A serine in an Asp-Ser-Leu motif, the usual attachment point for the phosphopantetheine arm of carrier proteins, lies within the site considered here. The target is a carrier domain-containing protein from Actinomycetes, and the binder is a minibinder of 66 residues. Binding effects are judged in silico, from a model's score of the interface, and the structures are likewise computed; nothing here is measured.

Target sequence: MHEITVTEVGEFLRGLAERLDLDLDGVEITAASLLEEDLEMDSLNLMDFLVMLERKYQVKITDENLREVDTVADVVTLLNELTRASTVAN

Starting binder, the first parent: PRSRRSRRGYSRTLRVVLAFLIYREFVEENPPSEREREEAAEYLLQQLDDEEMKRAFLELVRKFDQ

Backbone model:
Amino acid sequence: MHEITVTEVGEFLRGLAERLDLDLDGVEITAASLLEEDLEMDSLNLMDFLVMLERKYQVKITDENLREVDTVADVVTLLNELTRASTVAN
Amino acid sequence: PRSRRSRRGYSRTLRVVLAFLIYREFVEENPPSEREREEAAEYLLQQLDDEEMKRAFLELVRKFDQ
Repeated sequence: MHEITVTEVGEFLRGLAERLDLDLDGVEITAASLLEEDLEMDSLNLMDFLVMLERKYQVKITDENLREVDTVADVVTLLNELTRASTVAN
Repeated sequence: PRSRRSRRGYSRTLRVVLAFLIYREFVEENPPSEREREEAAEYLLQQLDDEEMKRAFLELVRKFDQ
């Protein structure tokens, strides 16, 4: 029941759009959405988004983790991996 | 075929964020002297060959350092 979903992350991102200086009005957010090409994220708002994800899910995102991320689904996969690693440690 | 990622061809946006994450980790692990911090930032800046990328990286560093 604690699996992070594309829907959850998409709703979180849409709620943050104004804060991130990101125009998502009329933009559909799906598993296949490319962070850069489809959601038009740049370095500044992408980094802000990552920090907000770190805080929400209590994880640390590193350069090694991020190298495999292109889409919203990739972010969701990463978050599930990081939260599972934290849970196993308890 | 999706061989572009295996050739280490990252987008400009991702390259800046990756460089900044390396910088952040360096600073957080063992807080460096001001000189060491400047040297680390300069090293990472040199890995970015585009003025827009350099500008974005420096802005991320500026926000983090304040």

The serine is target Ser43. Around it, the site combines a greasy surface (Leu44, Leu46, Met47, Leu66) with many acidic residues (Glu36, Asp42, Asp48, Glu54, Asp63, Asp70) and a few basic ones (Lys60, Arg67). The binder covers it with an N-terminal loop, helix 1 and helix 3. In the starting model, Val16 and Val17 of helix 1 lie against Ser43, Leu21 reaches Met47 and Leu66, and Arg24 pairs with Glu54. From helix 3, Leu60 contacts Leu44 and Met47. Each variant below is compared with the parent, the best design so far.

The first variant carries L21R and E59K. In the parent, Leu21 sits in helix 1 against target Met47, Thr62, Asp63 and Leu66, while Glu59 in helix 3 lies against Leu44. The pair is predicted to be strongly deleterious, and the parent stays. Arg21 forms salt bridges with Glu54 and Asp63, and its side chain hydrogen-bonds to the backbone of Ile61, but binder Arg24 loses its own salt bridge with Glu54 and Lys59 holds no steady contact. A likely reason is that a charged side chain replaces a greasy one beside Met47 and Leu66.

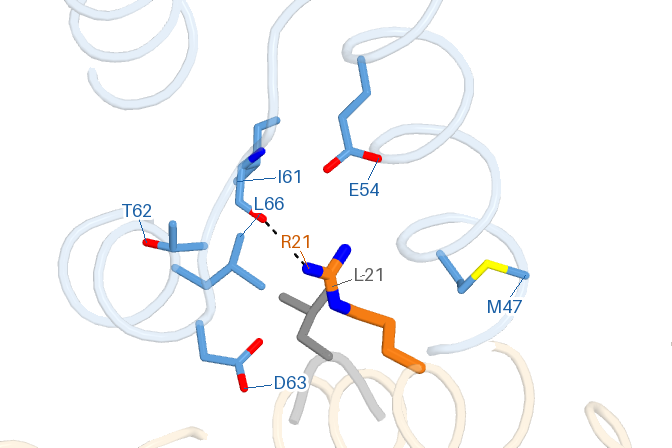
Close-up of L21R with target residues Met47, Glu54, Asp63 and Leu66; the old side chain is gray, the new one orange and the target's residues blue. Here and below, any dashes link polar atoms that lie close in one sampled model; the description keeps to bonds found in a majority of the models.

V16I and A56L come next. Val16, in helix 1, rests against Ser43; Ala56, in helix 3, only grazes Ser43 and Leu44. The predicted effect is neutral, so the parent is unchanged. Ile16 keeps the Ser43 contact and Leu56 gains a fuller one with Leu44, while Leu21 loses Thr62. The added bulk is probably accommodated without improving the fit overall.

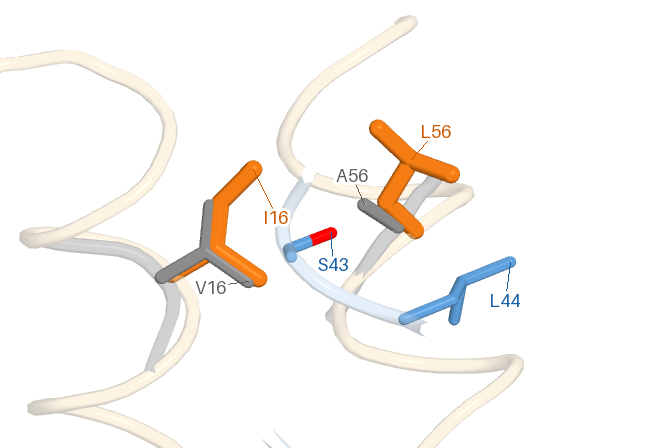
Close-up of V16I and A56L with target residues Ser43 and Leu44.

Another variant combines R12K with K63L. Arg12 in helix 1 has no steady target contact, whereas Lys63 in helix 3 forms a salt bridge with Asp48. Predicted binding is about the same as the parent's, which is kept. Lys12 still touches nothing steadily, and Leu63 gives up the salt bridge without a replacement. This suggests that the pairing with Asp48 contributes little to the predicted binding.

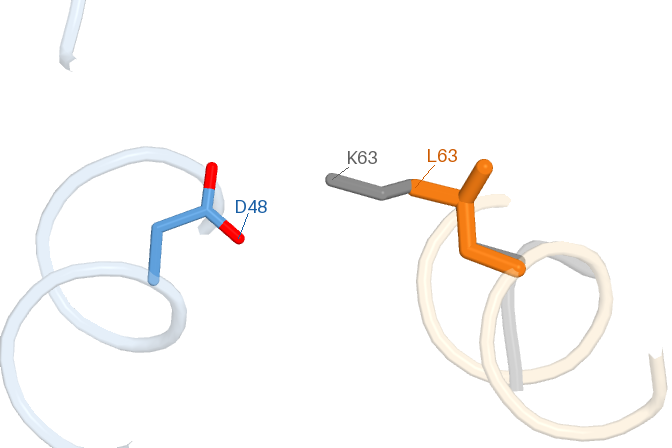
Close-up of K63L with target residue Asp48.

In the R24D and A56I variant, the first edit changes a busy residue: Arg24 of helix 1 forms a salt bridge with Glu54, lies along Lys60 despite the like charge, and hydrogen-bonds through its side chain to the backbone of Ile61. Ala56 makes only slight contact with Ser43 and Leu44. The predicted effect is negative, and the parent remains. Asp24 has no steady contact, and Ile56 still only grazes Ser43. Binder Phe64 newly reaches Met47, Asp48 and Val51, evidently without making up the loss. Reversing the charge near Glu54 is a plausible cause, though the edits are not separated.

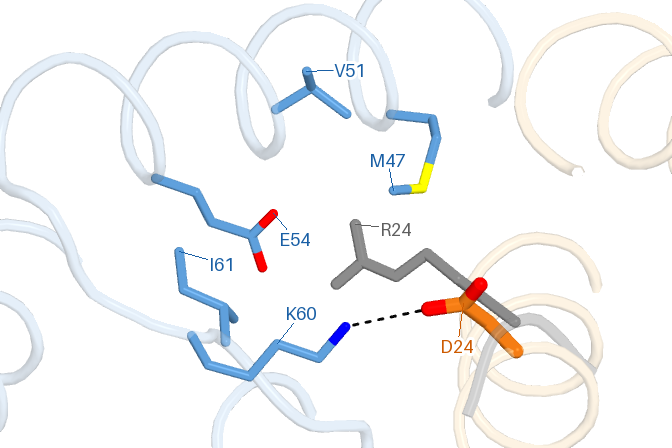
Close-up of R24D with target residues Met47, Val51, Glu54, Lys60 and Ile61.

T13S and L21F are tested together. Thr13, near the start of helix 1, hydrogen-bonds to Glu36 and lies against Glu36, Asp42 and Ser43; Leu21 has the contacts described above. The pair is predicted to weaken binding, and the parent is retained. Ser13 keeps its surroundings and adds hydrogen bonds, including side-chain bonds to the backbone of Met41 and Ser43. Phe21 shifts toward Leu50 and Ile61 while keeping Asp63 and Leu66, but loses Met47. Val17 also loses Leu66, and Glu59 loses Leu44. The larger aromatic ring may fit poorly where leucine sat.

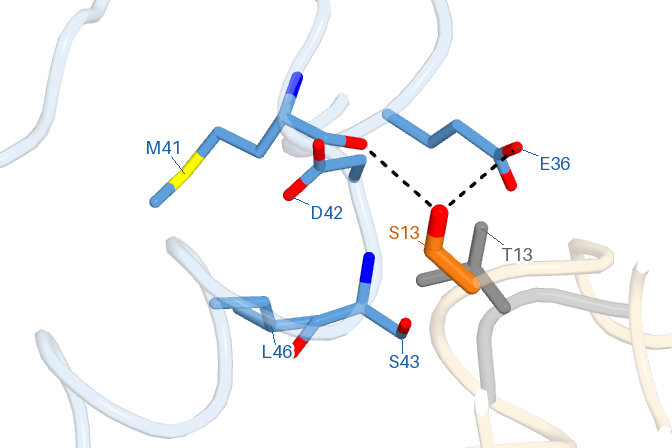
Close-up of T13S with target residues Glu36, Met41, Asp42, Ser43 and Leu46.

For R5K with L18I, the parent's Arg5 is a loop residue in a salt bridge with Asp70, and Leu18 in helix 1 lies against Asp63 and Leu66. This variant is predicted to be neutral and is not carried forward. Lys5 keeps the salt bridge with Asp70, adds one with Asp74, and hydrogen-bonds through its side chain to the backbone of Glu68; Ile18 now rests against Arg67. Both edits preserve the character of the side chain, positive in one case and greasy in the other, which probably explains the small effect.

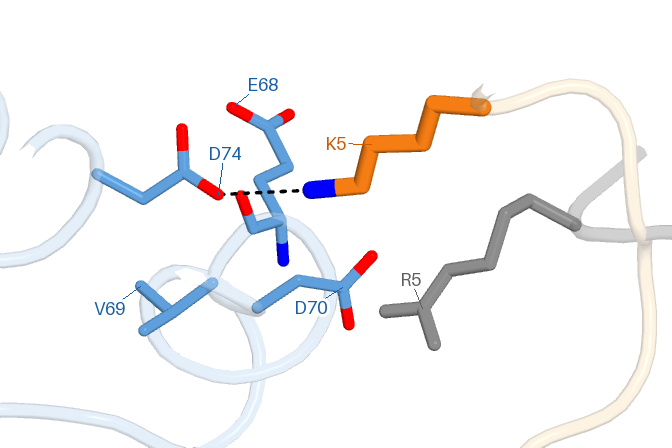
Close-up of R5K, with the old binder laid onto the new pose, and target residues Glu68, Val69, Asp70 and Asp74.

The pair L21A and R24H alters two neighbors on the same face of helix 1: Leu21, in its greasy setting, and Arg24, with its links to Glu54, Lys60 and Ile61. Predicted binding is much weaker, so the parent stands. Ala21 retains only Asp63, and His24 has no steady contact. Leu14 and Val17 both lose Leu66, while Phe64 gains Val51. The smaller side chain likely leaves Met47 and Leu66 poorly covered, on top of the lost arginine contacts.

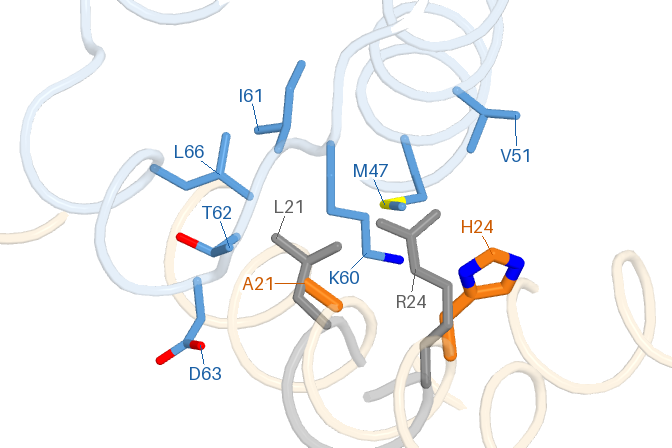
Close-up of L21A and R24H with target residues Met47, Lys60, Asp63 and Leu66.

L21Y and R24E alter the same two positions, whose parent contacts are unchanged. The predicted effect is strongly negative, and the parent is kept. The model reaches no reliable arrangement of this complex, so there are no new contacts to interpret. A polar hydroxyl in a greasy spot and a negative charge near Glu54 both seem unfavorable, but their shares are unknown.

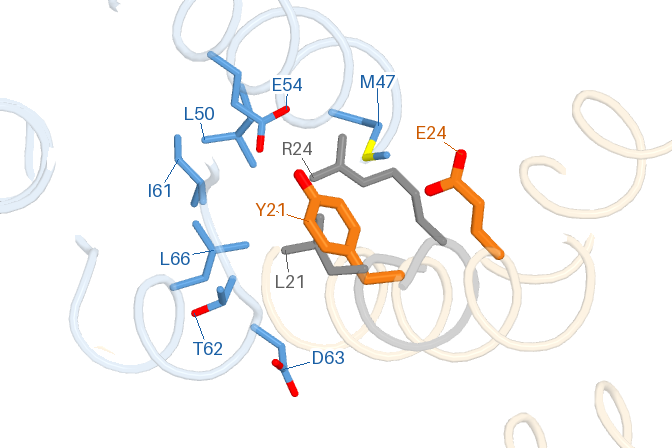
Close-up of L21Y and R24E with target residues Met47, Glu54, Asp63 and Leu66.

S11L and E59R join a loop residue to one in helix 3. Ser11 hydrogen-bonds to Glu36, and Glu59 lies against Leu44. The variant is predicted to be deleterious, leaving the parent in place. Leu11 only grazes Glu36, while Arg59 still rests against Leu44. Leucine's side chain cannot hydrogen-bond to the glutamate, which may account for part of the loss.

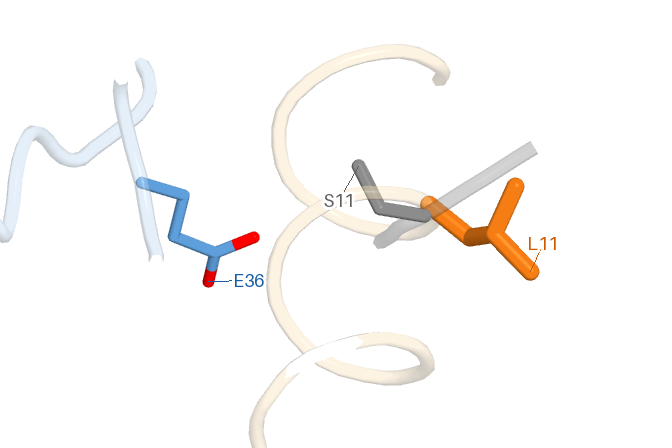
Close-up of S11L with target residue Glu36.

In L18F with L60V, Leu18 starts against Asp63 and Leu66, and Leu60 in helix 3 against Leu44 and Met47. Predicted binding is weaker than the parent's, which carries on. Phe18 keeps both contacts and adds Arg67, and Val60 keeps both of its own, yet Leu21 loses Met47. The bulkier ring may disturb the neighboring packing, but the contacts do not settle the matter.

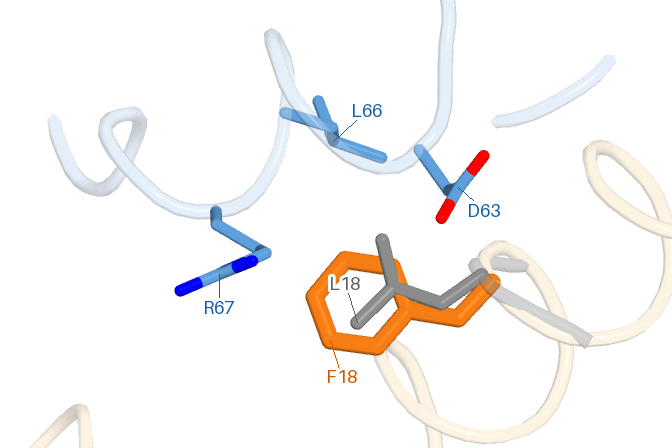
Close-up of L18F with target residues Asp63, Leu66 and Arg67.

L18I returns, now alongside E59I. Leu18 lies against Asp63 and Leu66, and Glu59 against Leu44. This pair is predicted to be beneficial, and the variant becomes the new parent. Ile18 rests against Arg67, and Ile59 keeps the Leu44 contact. Since L18I is neutral when paired with R5K, the gain may come largely from E59I, which sets a greasy side chain rather than a charged one against Leu44; no variant tests that edit alone.

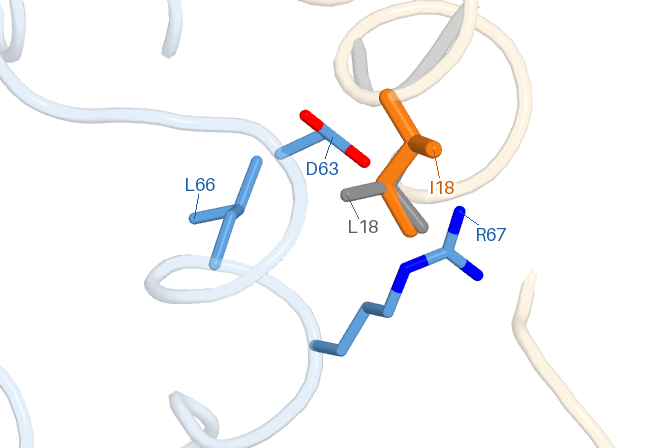
Close-up of L18I with target residues Asp63, Leu66 and Arg67.

On this parent, V17L and F20E change two helix 1 residues. Val17 lies against Ser43, Leu46 and Leu66, and Phe20 against Met47. The pair is predicted to weaken binding greatly, and the new parent holds. Again the model offers no trustworthy pose, so contacts cannot explain the result. Replacing an aromatic ring beside Met47 with a negative charge is the more drastic change and a likely contributor.

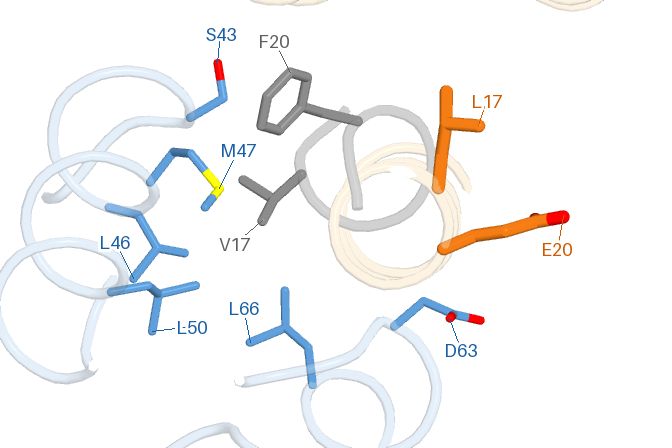
Close-up of V17L and F20E, with the variant laid onto the earlier design's pose, and target residues Ser43, Leu46, Met47 and Leu66.

L14A and E28G both shorten side chains on helix 1. Leu14 lies against Leu66, and Glu28 forms a salt bridge with Lys60. The predicted effect is negative, and the parent is unchanged. Ala14 only skims Leu66 and Gly28 has no steady contact, although Thr13 gains a hydrogen bond to Glu36. The lost greasy contact and the lost charge pairing are both plausible causes.

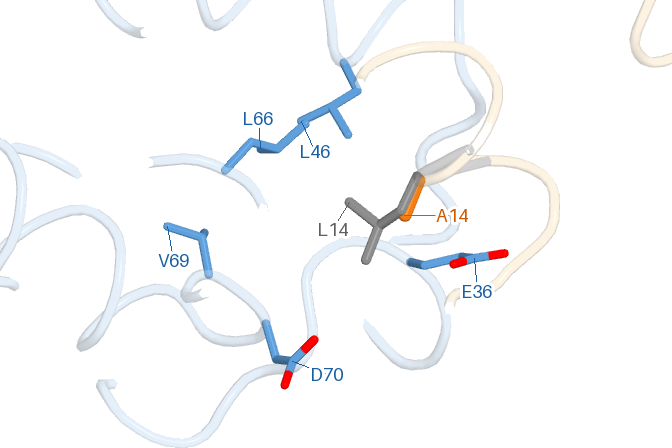
Close-up of L14A with target residues Glu36, Leu46, Leu66, Val69 and Asp70.

With Y10Q and R24Y, loop residue Tyr10 begins against Arg67, and Arg24 has its salt bridge with Glu54 and its contacts at Lys60 and Ile61. The variant is predicted to be strongly deleterious and is dropped. Gln10 only brushes Arg67, and Tyr24 finds no steady contact. Thr13 gains hydrogen bonds to Glu36 and a contact with Leu46, but Leu14 and Val17 lose Leu66. Tyrosine cannot replace arginine's positive charge opposite Glu54, a likely part of the cost.

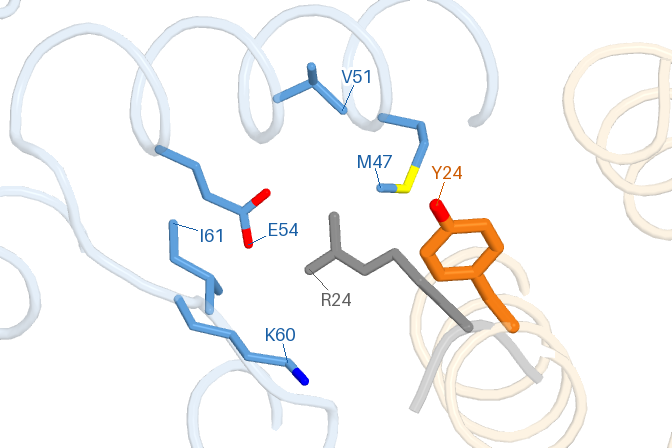
Close-up of R24Y with target residues Met47, Val51, Glu54, Lys60 and Ile61.

R5N and E25K follow. In the current parent, Arg5 has no steady target contact, and Glu25 of helix 1 sits near Asp63, a like charge. The pair is predicted to be neutral, so nothing is carried forward. Asn5 grazes Asp70, and Lys25 turns the unfavorable proximity into a salt bridge with Asp63. The contacts do not explain why this brings no predicted gain.

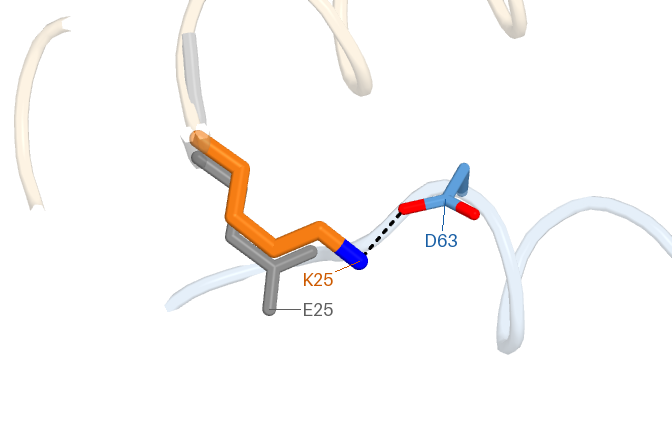
Close-up of E25K with target residue Asp63.

T13V and K63R leave the parent's salt bridge partner in view: Lys63 pairs with Asp48, while Thr13 lies against Glu36, Asp42 and Ser43. Predicted binding is essentially unchanged, and the parent stays. Val13 keeps Glu36 and Asp42 and hydrogen-bonds through its backbone to Ser43; Arg63 preserves the salt bridge. Valine is close to threonine in size, and arginine shares lysine's charge, which fits the result.

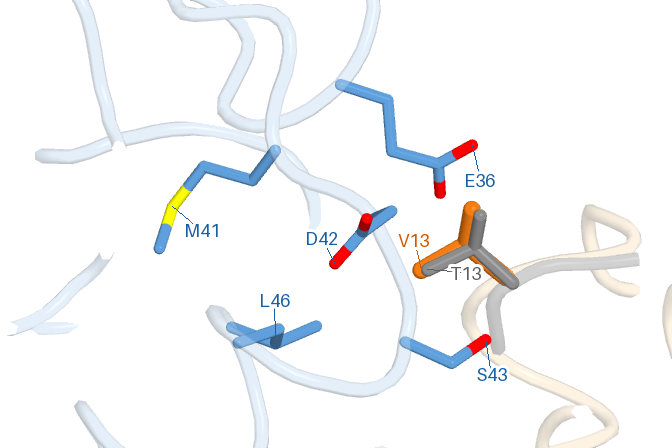
Close-up of T13V with target residues Glu36, Met41, Asp42, Ser43 and Leu46.

Y10E and R24H revisit another pair of positions, with Tyr10 against Arg67 and Arg24 bound to Glu54 and Ile61 as before. The predicted effect is strongly negative, and the parent is kept. Glu10 forms a salt bridge with Arg67, but His24 has no steady contact. The new charge pairing evidently does not offset what is lost, probably including the arginine's contacts.

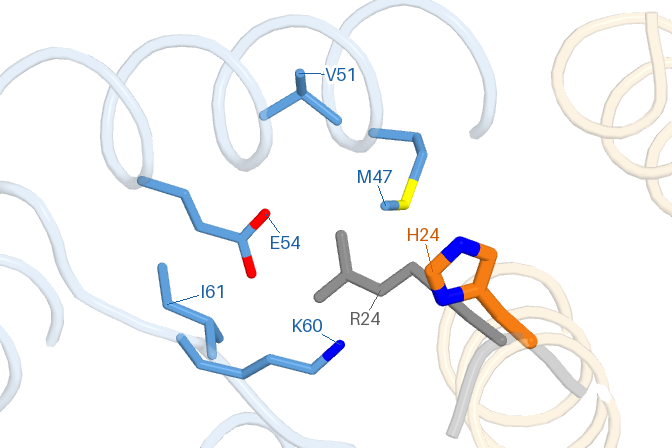
Close-up of R24H with target residues Met47, Val51, Glu54, Lys60 and Ile61.

R7L and L14K combine a loop edit with one in helix 1. Arg7 has no steady target contact, and Leu14 lies against Leu66. The pair is predicted to strengthen binding, and the variant becomes the parent. Leu7 still touches nothing steadily. Lys14 forms a salt bridge with Asp70, and its side chain hydrogen-bonds to the backbone of Leu66, Arg67 and Val69. Elsewhere, Arg5 gains a salt bridge with Glu64, and Ser6 a backbone hydrogen bond to Arg67. A positive charge near Asp70 is a sensible reason, though R7L is not tested apart.

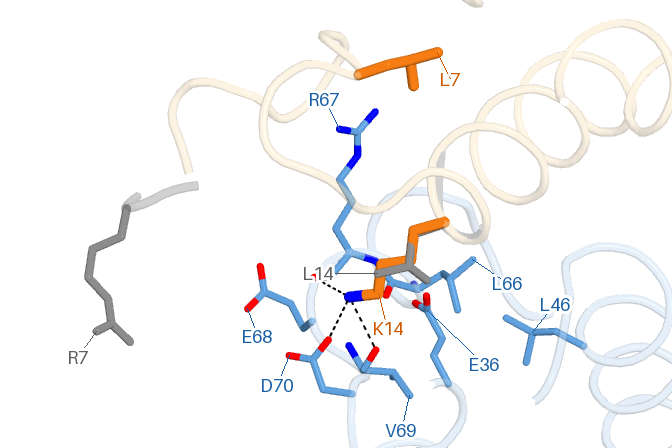
Close-up of R7L and L14K with target residues Leu66, Arg67, Val69 and Asp70.

This variant is the overall best, predicted to bind better than the starting design. It differs by four edits: R7L, L14K, L18I and E59I.

Final binder: PRSRRSLRGYSRTKRVVIAFLIYREFVEENPPSEREREEAAEYLLQQLDDEEMKRAFLILVRKFDQ

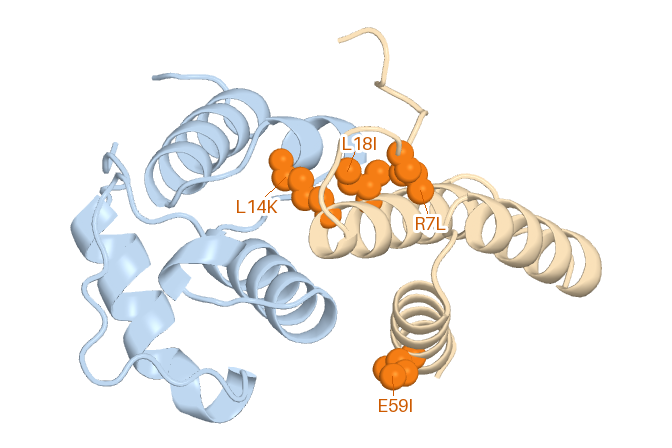
The whole final complex, with the target in pale blue, the binder in pale orange and the side chains that differ from the start as orange spheres.

Taken together, the predictions favor a binder whose helix 1 meets the greasy surface with well-sized side chains and the surrounding acids with positive ones. Position 21 favors leucine, against Met47 and Leu66: arginine, phenylalanine, alanine and tyrosine all appear in weaker variants, though always beside a second edit. Position 24 favors arginine, near Glu54, Lys60 and Ile61; aspartate, glutamate, histidine and tyrosine all accompany predicted losses, again never alone. Val17 and Phe20 are best left greasy, with the doubt that they are changed only together.

At position 14, lysine suits the Asp70 edge and appears in a better design, while alanine appears in a worse one. Position 18 accepts isoleucine, whereas phenylalanine comes with a loss. Position 59, facing Leu44, favors greasy isoleucine over lysine or arginine, subject to the partner edits. Ser11, which can hydrogen-bond to Glu36, is safer kept than replaced by leucine.

Other positions look forgiving: 5 accepts lysine or asparagine, 13 valine, 16 isoleucine, 25 lysine, and 63 leucine or arginine, each without a clear predicted change in its pair. The role of Tyr10 remains open, because it changes only alongside Arg24. What to avoid is charge or poor fit in the greasy center, negative charge opposite Glu54, and the assumption that every added salt bridge improves predicted binding.